The binder covers a patch of β-strands and their connecting loops on a DUF2690 domain-containing protein from Streptomyces. The strands expose methionine, isoleucine and cysteine side chains among polar and charged neighbors. The binder itself is a 73-residue minibinder with three helices.

Target sequence: MEPTATVCAQDATTAYTGRGYGVLVELRYSARCHAAWARMSGTSPGDRIMLTVQYDEENSQEYRQQTGKTAHTPMAHVDSLTGVQACAIVEGRGTVCATTQATSATTRP

Starting binder sequence: QDIDFDNLSPEEIRRGLLQIMAKARYFKDKAAMRQARRLSRQLRSAAGRRRARRRLRKSQEYFERKVKELKKQ

Backbone model:
């Protein structure tokens, strides 16, 4: 559950996207909150969304989708997106990671 | 789609190693995690980048097979 993400999500942008297997993955970032999280859509229960923070691995986040067609990780506190990556493990299909830099702000979740 | 592993930029290598770390964490593969961390520290040299590119190809193929073999519950 990410109850405080609503406030940080108001100012958040999608920094990176990735697509595959009918899935969209977004690396979301709030500069005001110094927070990043990962979001996936086009997914189903059992799929897992992961946020990897390379030099602070205990700050990495994950969540296994329980319901619906979307899910997201809790927020991780980060000063920048260096070494931060969002990936979905889509069971039975493959992995989708947000590696394409967004050129402008995207629609909020 | 086919990734040209032989021509990955330093940034693409770093991102690829982060992908391997996520999968290693998911599958609890400590050896893969240690290798990805080690390679991530060697990217300033051409030799280190070449080793990382080779390892990325092998690791990506291995973990993608494991993900595709997962059964939904």
């Amino acid at each position: 559950m990410e109850p405080t993400a609503t406030v940080c999500a108001q100012d958040a942008t999608t920094a990176y996207t990735g697509r595959g297997y009918g899935v969209l993955v977004e690396l979301r970032y709030s500069a005001r909150c110094h927070a990043a999280w990962a979001r996936m859509s086009g997914t189903s229960p059992g799929d897992r969304i992961m946020l990897t923070v390379q030099y602070d691995e205990e700050n990495s986040q994950e969540y296994r989708q329980q319901t619906g067609k979307t899910a997201h990780t809790p927020m991780a506190h980060v000063d920048s997106l260096t070494g931060v990556q969002a990936c979905a493990i889509v069971e039975g299909r493959g992995t989708v990671c947000a590696t394409t830099q967004a050129t402008s702000a995207t629609t909020r979740p | 789609q086919d990734i040209d592993f032989d021509n990955l930029s330093p940034e693409e290598i770093r991102r690829g190693l982060l992908q391997i770390m996520a999968k290693a964490r998911y599958f609890k593969d400590k050896a893969a995690m240690r290798q990805a961390r080690r390679l991530s520290r060697q990217l300033r040299s051409a030799a280190g980048r070449r080793r990382a590119r080779r390892r990325l190809r092998k690791s990506q193929e291995y973990f993608e097979r494991k993900v595709k073999e997962l059964k939904k519950q």

All structures and binding effects described here are computed, and would need experiments to confirm them.

At the start, the binder's first helix lies across the target's strands, reaching from target Y16 and Q85 to R48 and I89. The second meets the target loop around Q54, and the third runs beside the target's turn at G92. Each variant is made from the best design so far, called the parent, and compared with it.

The first swap is Q19R, in the first helix, where the glutamine rests against target C97. The expected effect is that binding gets much weaker. No reliable bound arrangement emerges, so contacts cannot explain the loss, though a long, charged arginine may be hard to accommodate against the strands.

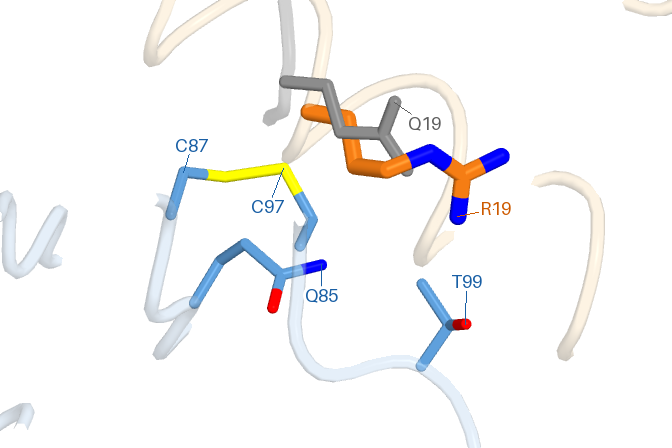
Binder swap Q19R, with the old side chain in gray, the new one in orange, and target Q85, C87, C97 and T99 in blue. Here and below, any dashes link polar atoms that lie close in one sampled model; the text goes by what most predictions agree on, which may be fewer bonds.

V67Q replaces a third-helix valine that nestles against target I89 and G94 and shares a backbone hydrogen bond with G92. Evaluated computationally, the swap hurts binding badly. The glutamine hydrogen-bonds to target T95 and the backbone of V90 and G94, but gives up I89 and G92, while binder E64 loses its bonds to T95. New polar contacts seem a poor exchange for a nonpolar fit.

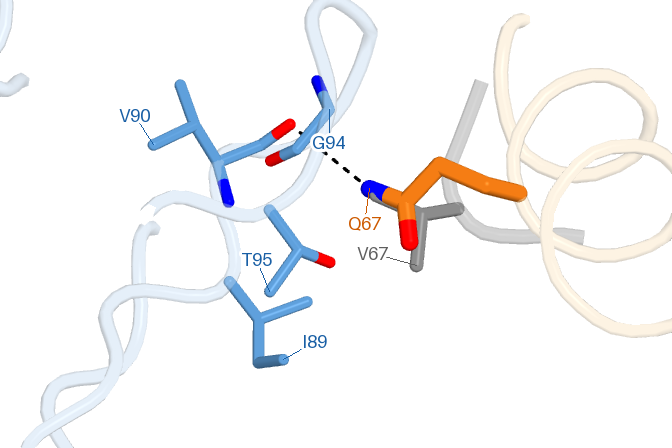
Binder swap V67Q beside target I89, V90, G94 and T95.

E64T shortens a third-helix glutamate that hydrogen-bonds to both the side chain and backbone of target T95. Predicted affinity is lower than the parent's. The threonine only grazes target Y21 and R93, probably lacking the reach to engage T95. Contacts shift elsewhere too, including the loss of a hydrogen bond from binder R15 to target Y16.

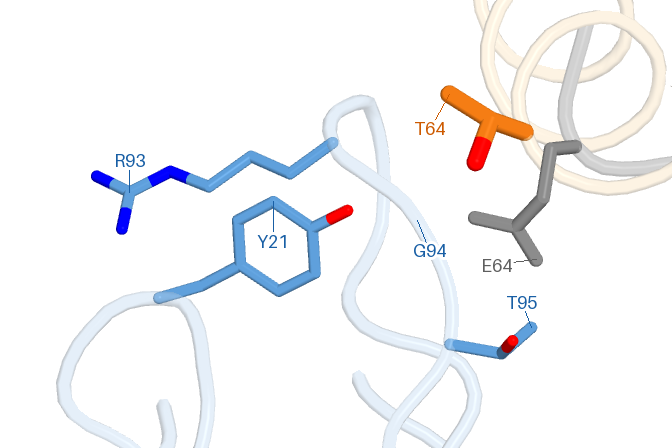
Binder swap E64T with target Y21, R93, G94 and T95.

The next variant combines Y26H and R37N. The first-helix tyrosine lies over target R48, M50 and I89 and hydrogen-bonds to E91; the second-helix arginine forms a salt bridge with target E57. Together the swaps are predicted to make the design bind worse. The histidine keeps M50 and hydrogen-bonds to R48 but loses I89 and E91, while the asparagine settles against target Y55. The smaller ring may cover too little surface, although this variant alone cannot separate the two swaps.

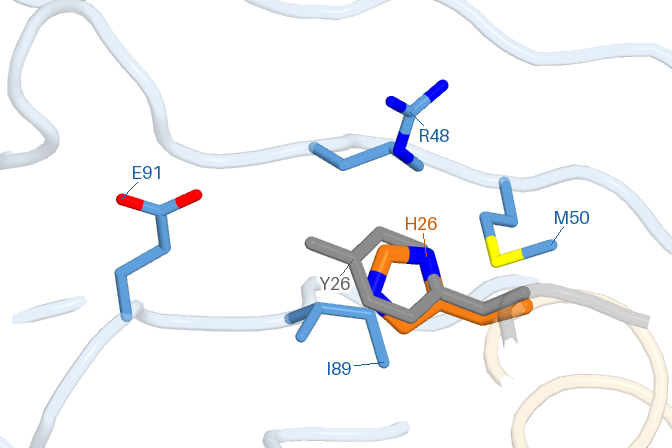
Binder swap Y26H among target R48, M50, I89 and E91.

K23D alters a first-helix lysine that leans on target T95. When it is introduced, the modelled complex is far weaker. The binder cannot be placed with confidence, leaving the cause uncertain. Aspartate may be too short to reach T95, and it is also generally unfavorable within a helix.

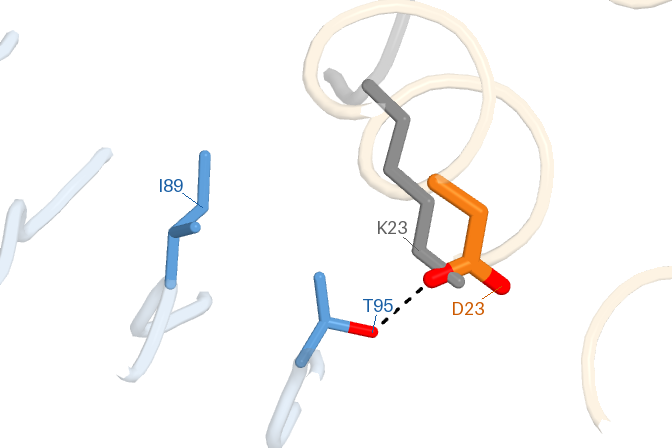
Binder swap K23D near target I89 and T95.

R37N is now made alone, removing the arginine that pairs with target E57. The predicted outcome is a gain in binding, and this variant becomes the parent. The asparagine again lies against target Y55, suggesting that a compact, neutral side chain suits this loop better than an exposed salt bridge does. The result also points to Y26H as the harmful half of the earlier pair.

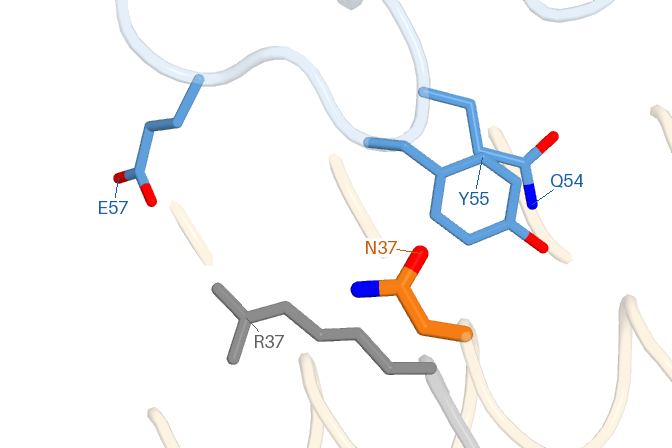
Binder swap R37N beside target Q54, Y55 and E57.

V67I adds one carbon to the valine that touches target I89 and G94 and bonds to the G92 backbone. Binding is expected to get stronger, and the swap joins R37N in the parent. Isoleucine preserves all these contacts, while binder R15 trades a hydrogen bond to target V84 for one to Q85. The larger side chain plausibly fills the space more fully while remaining branched and nonpolar.

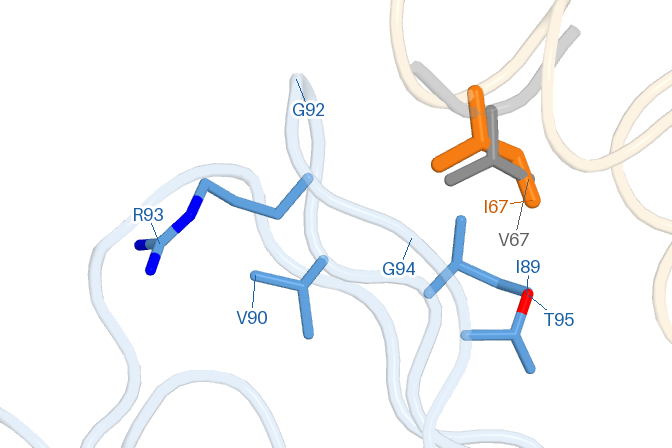
Binder swap V67I against target I89, V90 and G92 through T95.

Q19R is tried on this new parent, whose glutamine still contacts target C97. In the calculation it hurts binding severely. Once more there is no dependable complex to inspect, which suggests that the difficulty with arginine here is independent of the swaps at binder positions 37 and 67.

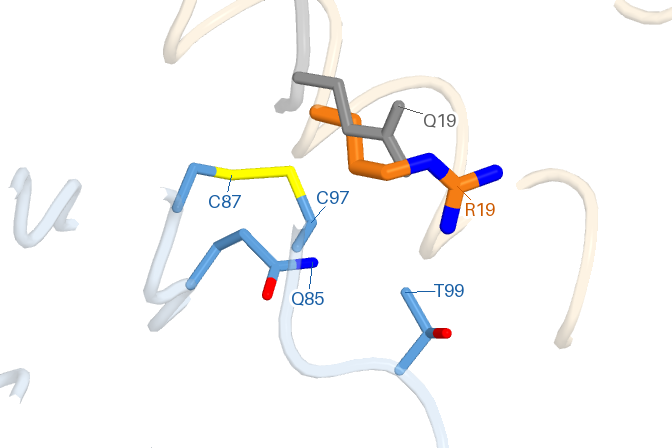
Binder swap Q19R with target Q85, C87, C97 and T99.

R25K exchanges one positive side chain for another in the first helix, where the arginine lies along target M50 and forms a salt bridge with E62. Computed affinity is far lower than the parent's. The lysine retains M50 but pairs with target E57 instead. Charge alone seems insufficient; arginine's reach and its broad, flat hydrogen-bonding group probably matter.

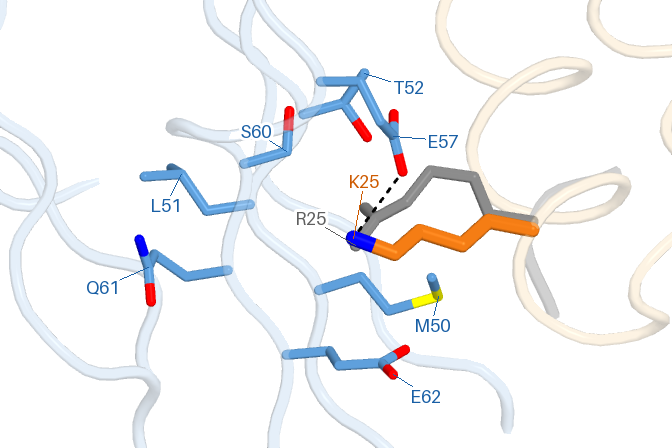
Binder swap R25K among target residues including M50, E57, S60, Q61 and E62.

E64T returns, again replacing the glutamate bonded to target T95, now alongside N37 and I67 in the binder. It is predicted to make the design bind much worse. The threonine finds no lasting partner, and the backbone of binder R15 loses its bond to target Q85. As before, the shorter side chain appears unable to span the gap.

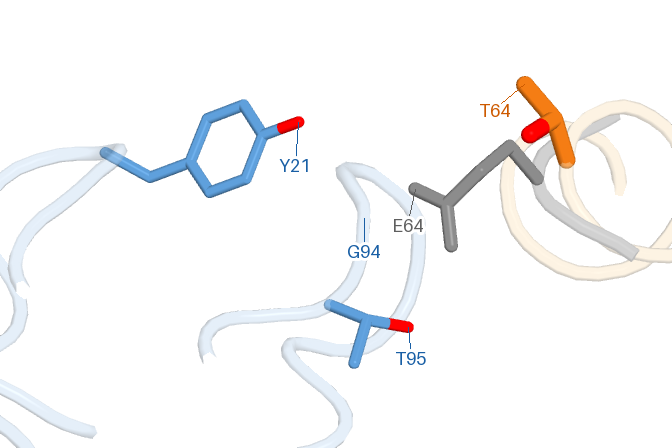
Binder swap E64T near target Y21, G94 and T95.

E64Y puts a large aromatic side chain in place of the same glutamate at target T95. With tyrosine introduced, the modelled complex is far weaker. The ring merely brushes target Y21 and R93, the bonds to T95 disappear, and binder K72 leaves target E91. Size apparently cannot substitute for glutamate's flexibility or charge.

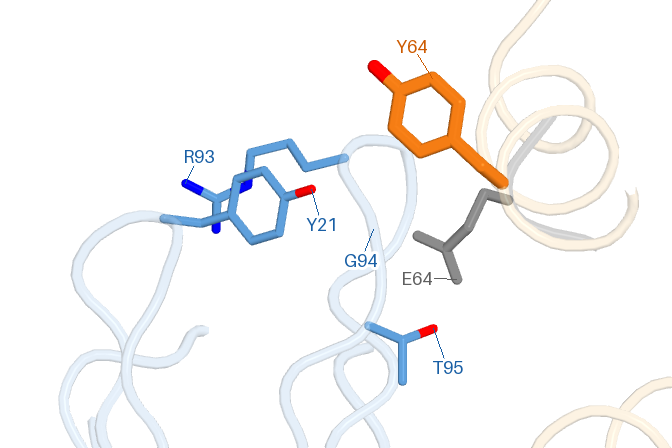
Binder swap E64Y with target Y21, R93, G94 and T95.

Y26N is paired with K68R. In this parent the tyrosine contacts target R48 and I89 and hydrogen-bonds to E91, whereas the third-helix lysine only skims target G92 and R93. The computed outcome is a large loss of binding, with no trustworthy placement of the binder. Removal of the aromatic ring is a plausible cause, given the Y26H variant, but a contribution from K68R cannot be excluded.

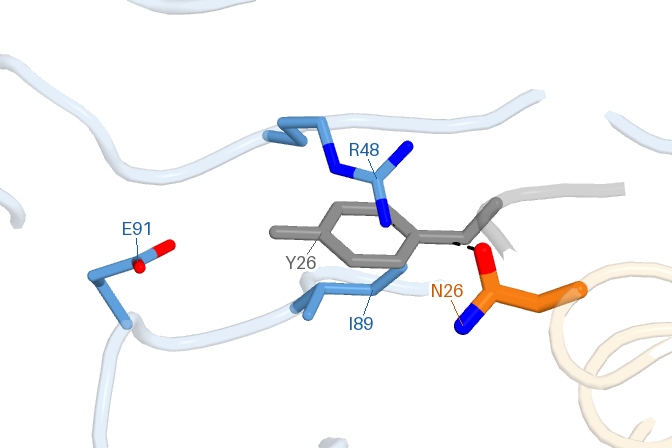
Binder swap Y26N beside target R48, I89 and E91.

I67T replaces the isoleucine seated against target I89 and G94 with a smaller branched residue bearing a hydroxyl. The predicted effect is much weaker binding. Threonine keeps the backbone bond to target G92 and touches G94 and T95, but loses I89; binder Y26 also loses its bond to target E91. Both polar replacements at position 67 thus forfeit I89, supporting the inference that nonpolar contact there is important.

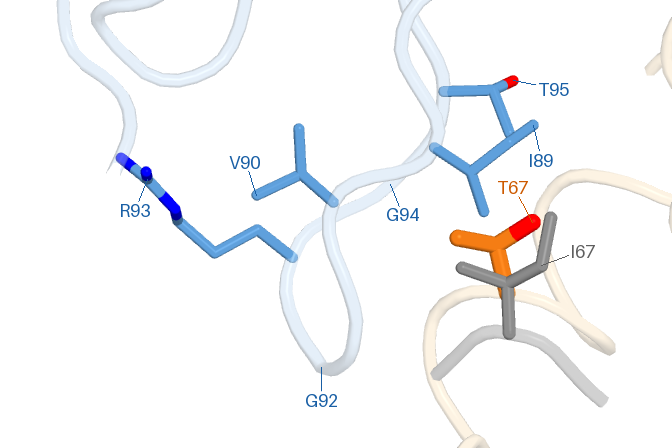
Binder swap I67T against target I89, V90 and G92 through T95.

K23E and R41S come together, changing the lysine that rests on target T95 and a second-helix arginine that rests on target Y55. Evaluated computationally, the pair helps binding, and both swaps pass into the parent. The glutamate hydrogen-bonds to T95, while the serine scarcely reaches Y55. Binder Q19 gains contact with target C87 and T95, and binder R15 with target T99, although binder E64 loses its bonds to T95. The new glutamate may take over that role, reaching where aspartate could not, but neither swap is tested alone and the credit cannot be assigned.

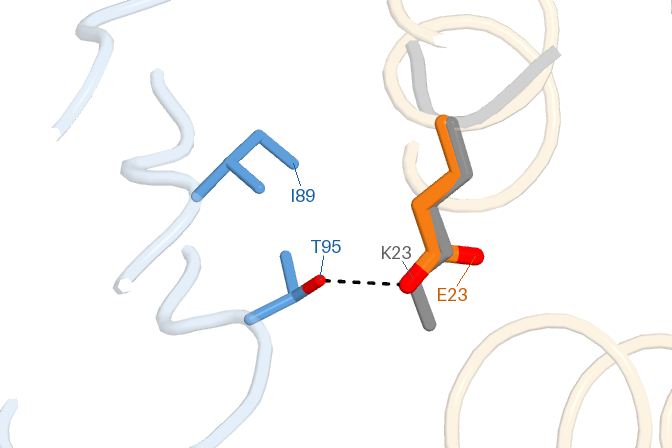
Binder swap K23E near target I89 and T95.

R15A and L70I alter opposite ends of the interface. The first-helix arginine touches target Y16 and T99 and bonds through its backbone to Q85; the leucine, just past the third helix, touches target E91. Predicted affinity is similar to that of the parent, which is retained. Alanine keeps the backbone bond and isoleucine keeps E91, while binder R25 shifts toward target T52. The arginine side chain at position 15 therefore looks dispensable, unless the two swaps offset each other.

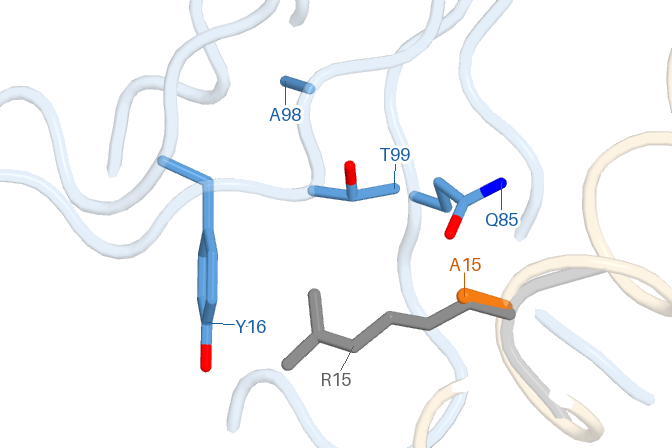
Binder swap R15A with target Y16, Q85, A98 and T99.

Q19E places a negative charge on the side chain that now lies against target C87, T95 and C97. The swap is expected to make the design bind worse. Glutamate touches the same residues, though elsewhere binder R15 loses its links to target Q85 and T99, binder A22 leaves target M50, and other hydrogen bonds form. Since the shape hardly changes, the cost may come from partly burying a charge, which would also fit the arginine variants.

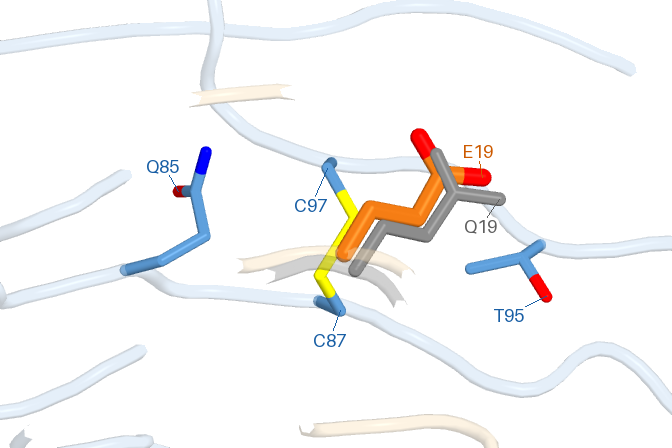
Binder swap Q19E beside target Q85, C87, T95 and C97.

A22H is combined with L70N. The first-helix alanine sits against target M50 and C87, and the leucine against target E91. When both swaps are introduced, the modelled complex is far weaker. Histidine makes extensive contacts, including hydrogen bonds to the backbone of target M50, T52 and Q85, but the asparagine has no stable partner. Binder R25 loses contacts with target S60 and Q61, and binder I67 its backbone bond to target G92. The bulky ring may wedge the surfaces apart, or the loss of leucine may loosen the binder's tail; the pair does not distinguish these possibilities.

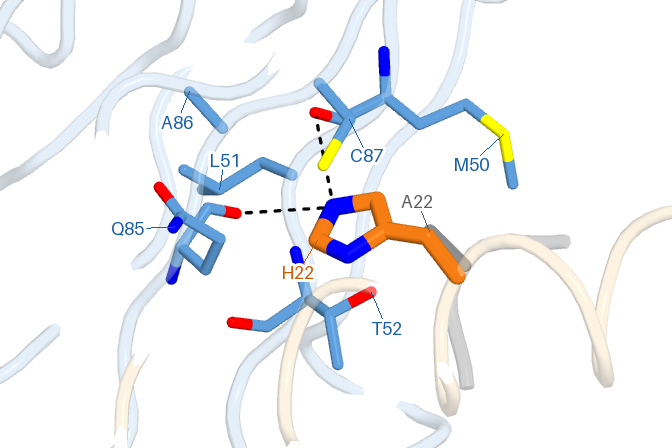
Binder swap A22H among target M50, L51, T52, Q85, A86 and C87.

The best design overall carries K23E, R37N, R41S and V67I. It is predicted to bind far better than the starting design, and its interface is modelled with confidence.

Final binder sequence: QDIDFDNLSPEEIRRGLLQIMAEARYFKDKAAMRQANRLSSQLRSAAGRRRARRRLRKSQEYFERKIKELKKQ

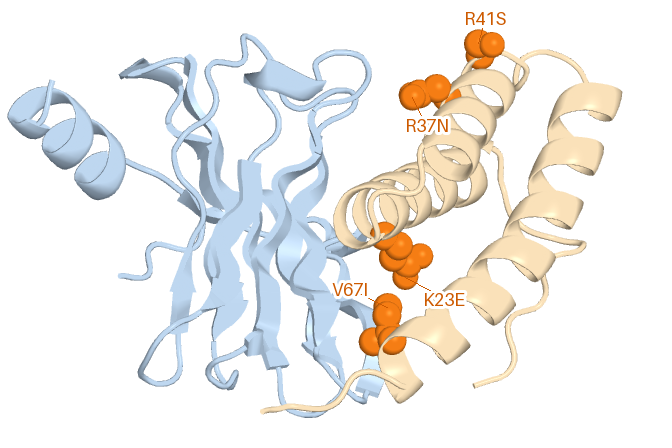
The final complex, with the target in pale blue, the binder in pale orange, and the side chains changed by K23E, R37N, R41S and V67I as orange spheres.

The predictions favor a binder whose first helix carries most of the interface. That helix offers leucine at 18 to target Q54, G83 and Q85, neutral glutamine at 19 to target C87 and C97, and a small alanine at 22 to target M50 and C87. Arginine is preferred at binder position 25, where it covers target M50 and ends up bonded to the backbone of S60 and Q61, and tyrosine at 26 spans target R48 and I89. Target T95 has a glutamate partner in every parent, first from binder position 64 and finally from 23, where glutamate is favored in company with serine at 41.

On the flanks, the predictions favor asparagine at binder position 37 beside target Y55, and a branched, nonpolar residue at 67 against target I89 and G94, with isoleucine the best of those tried. They argue against either charge at binder position 19, aspartate at 23, lysine at 25, threonine or tyrosine at 64, and polar residues at 67. Less directly, paired swaps caution against smaller residues at 26 and against histidine at 22 together with asparagine at 70. On this surface, added hydrogen bonds are not expected to pay when they come at the expense of the existing fit.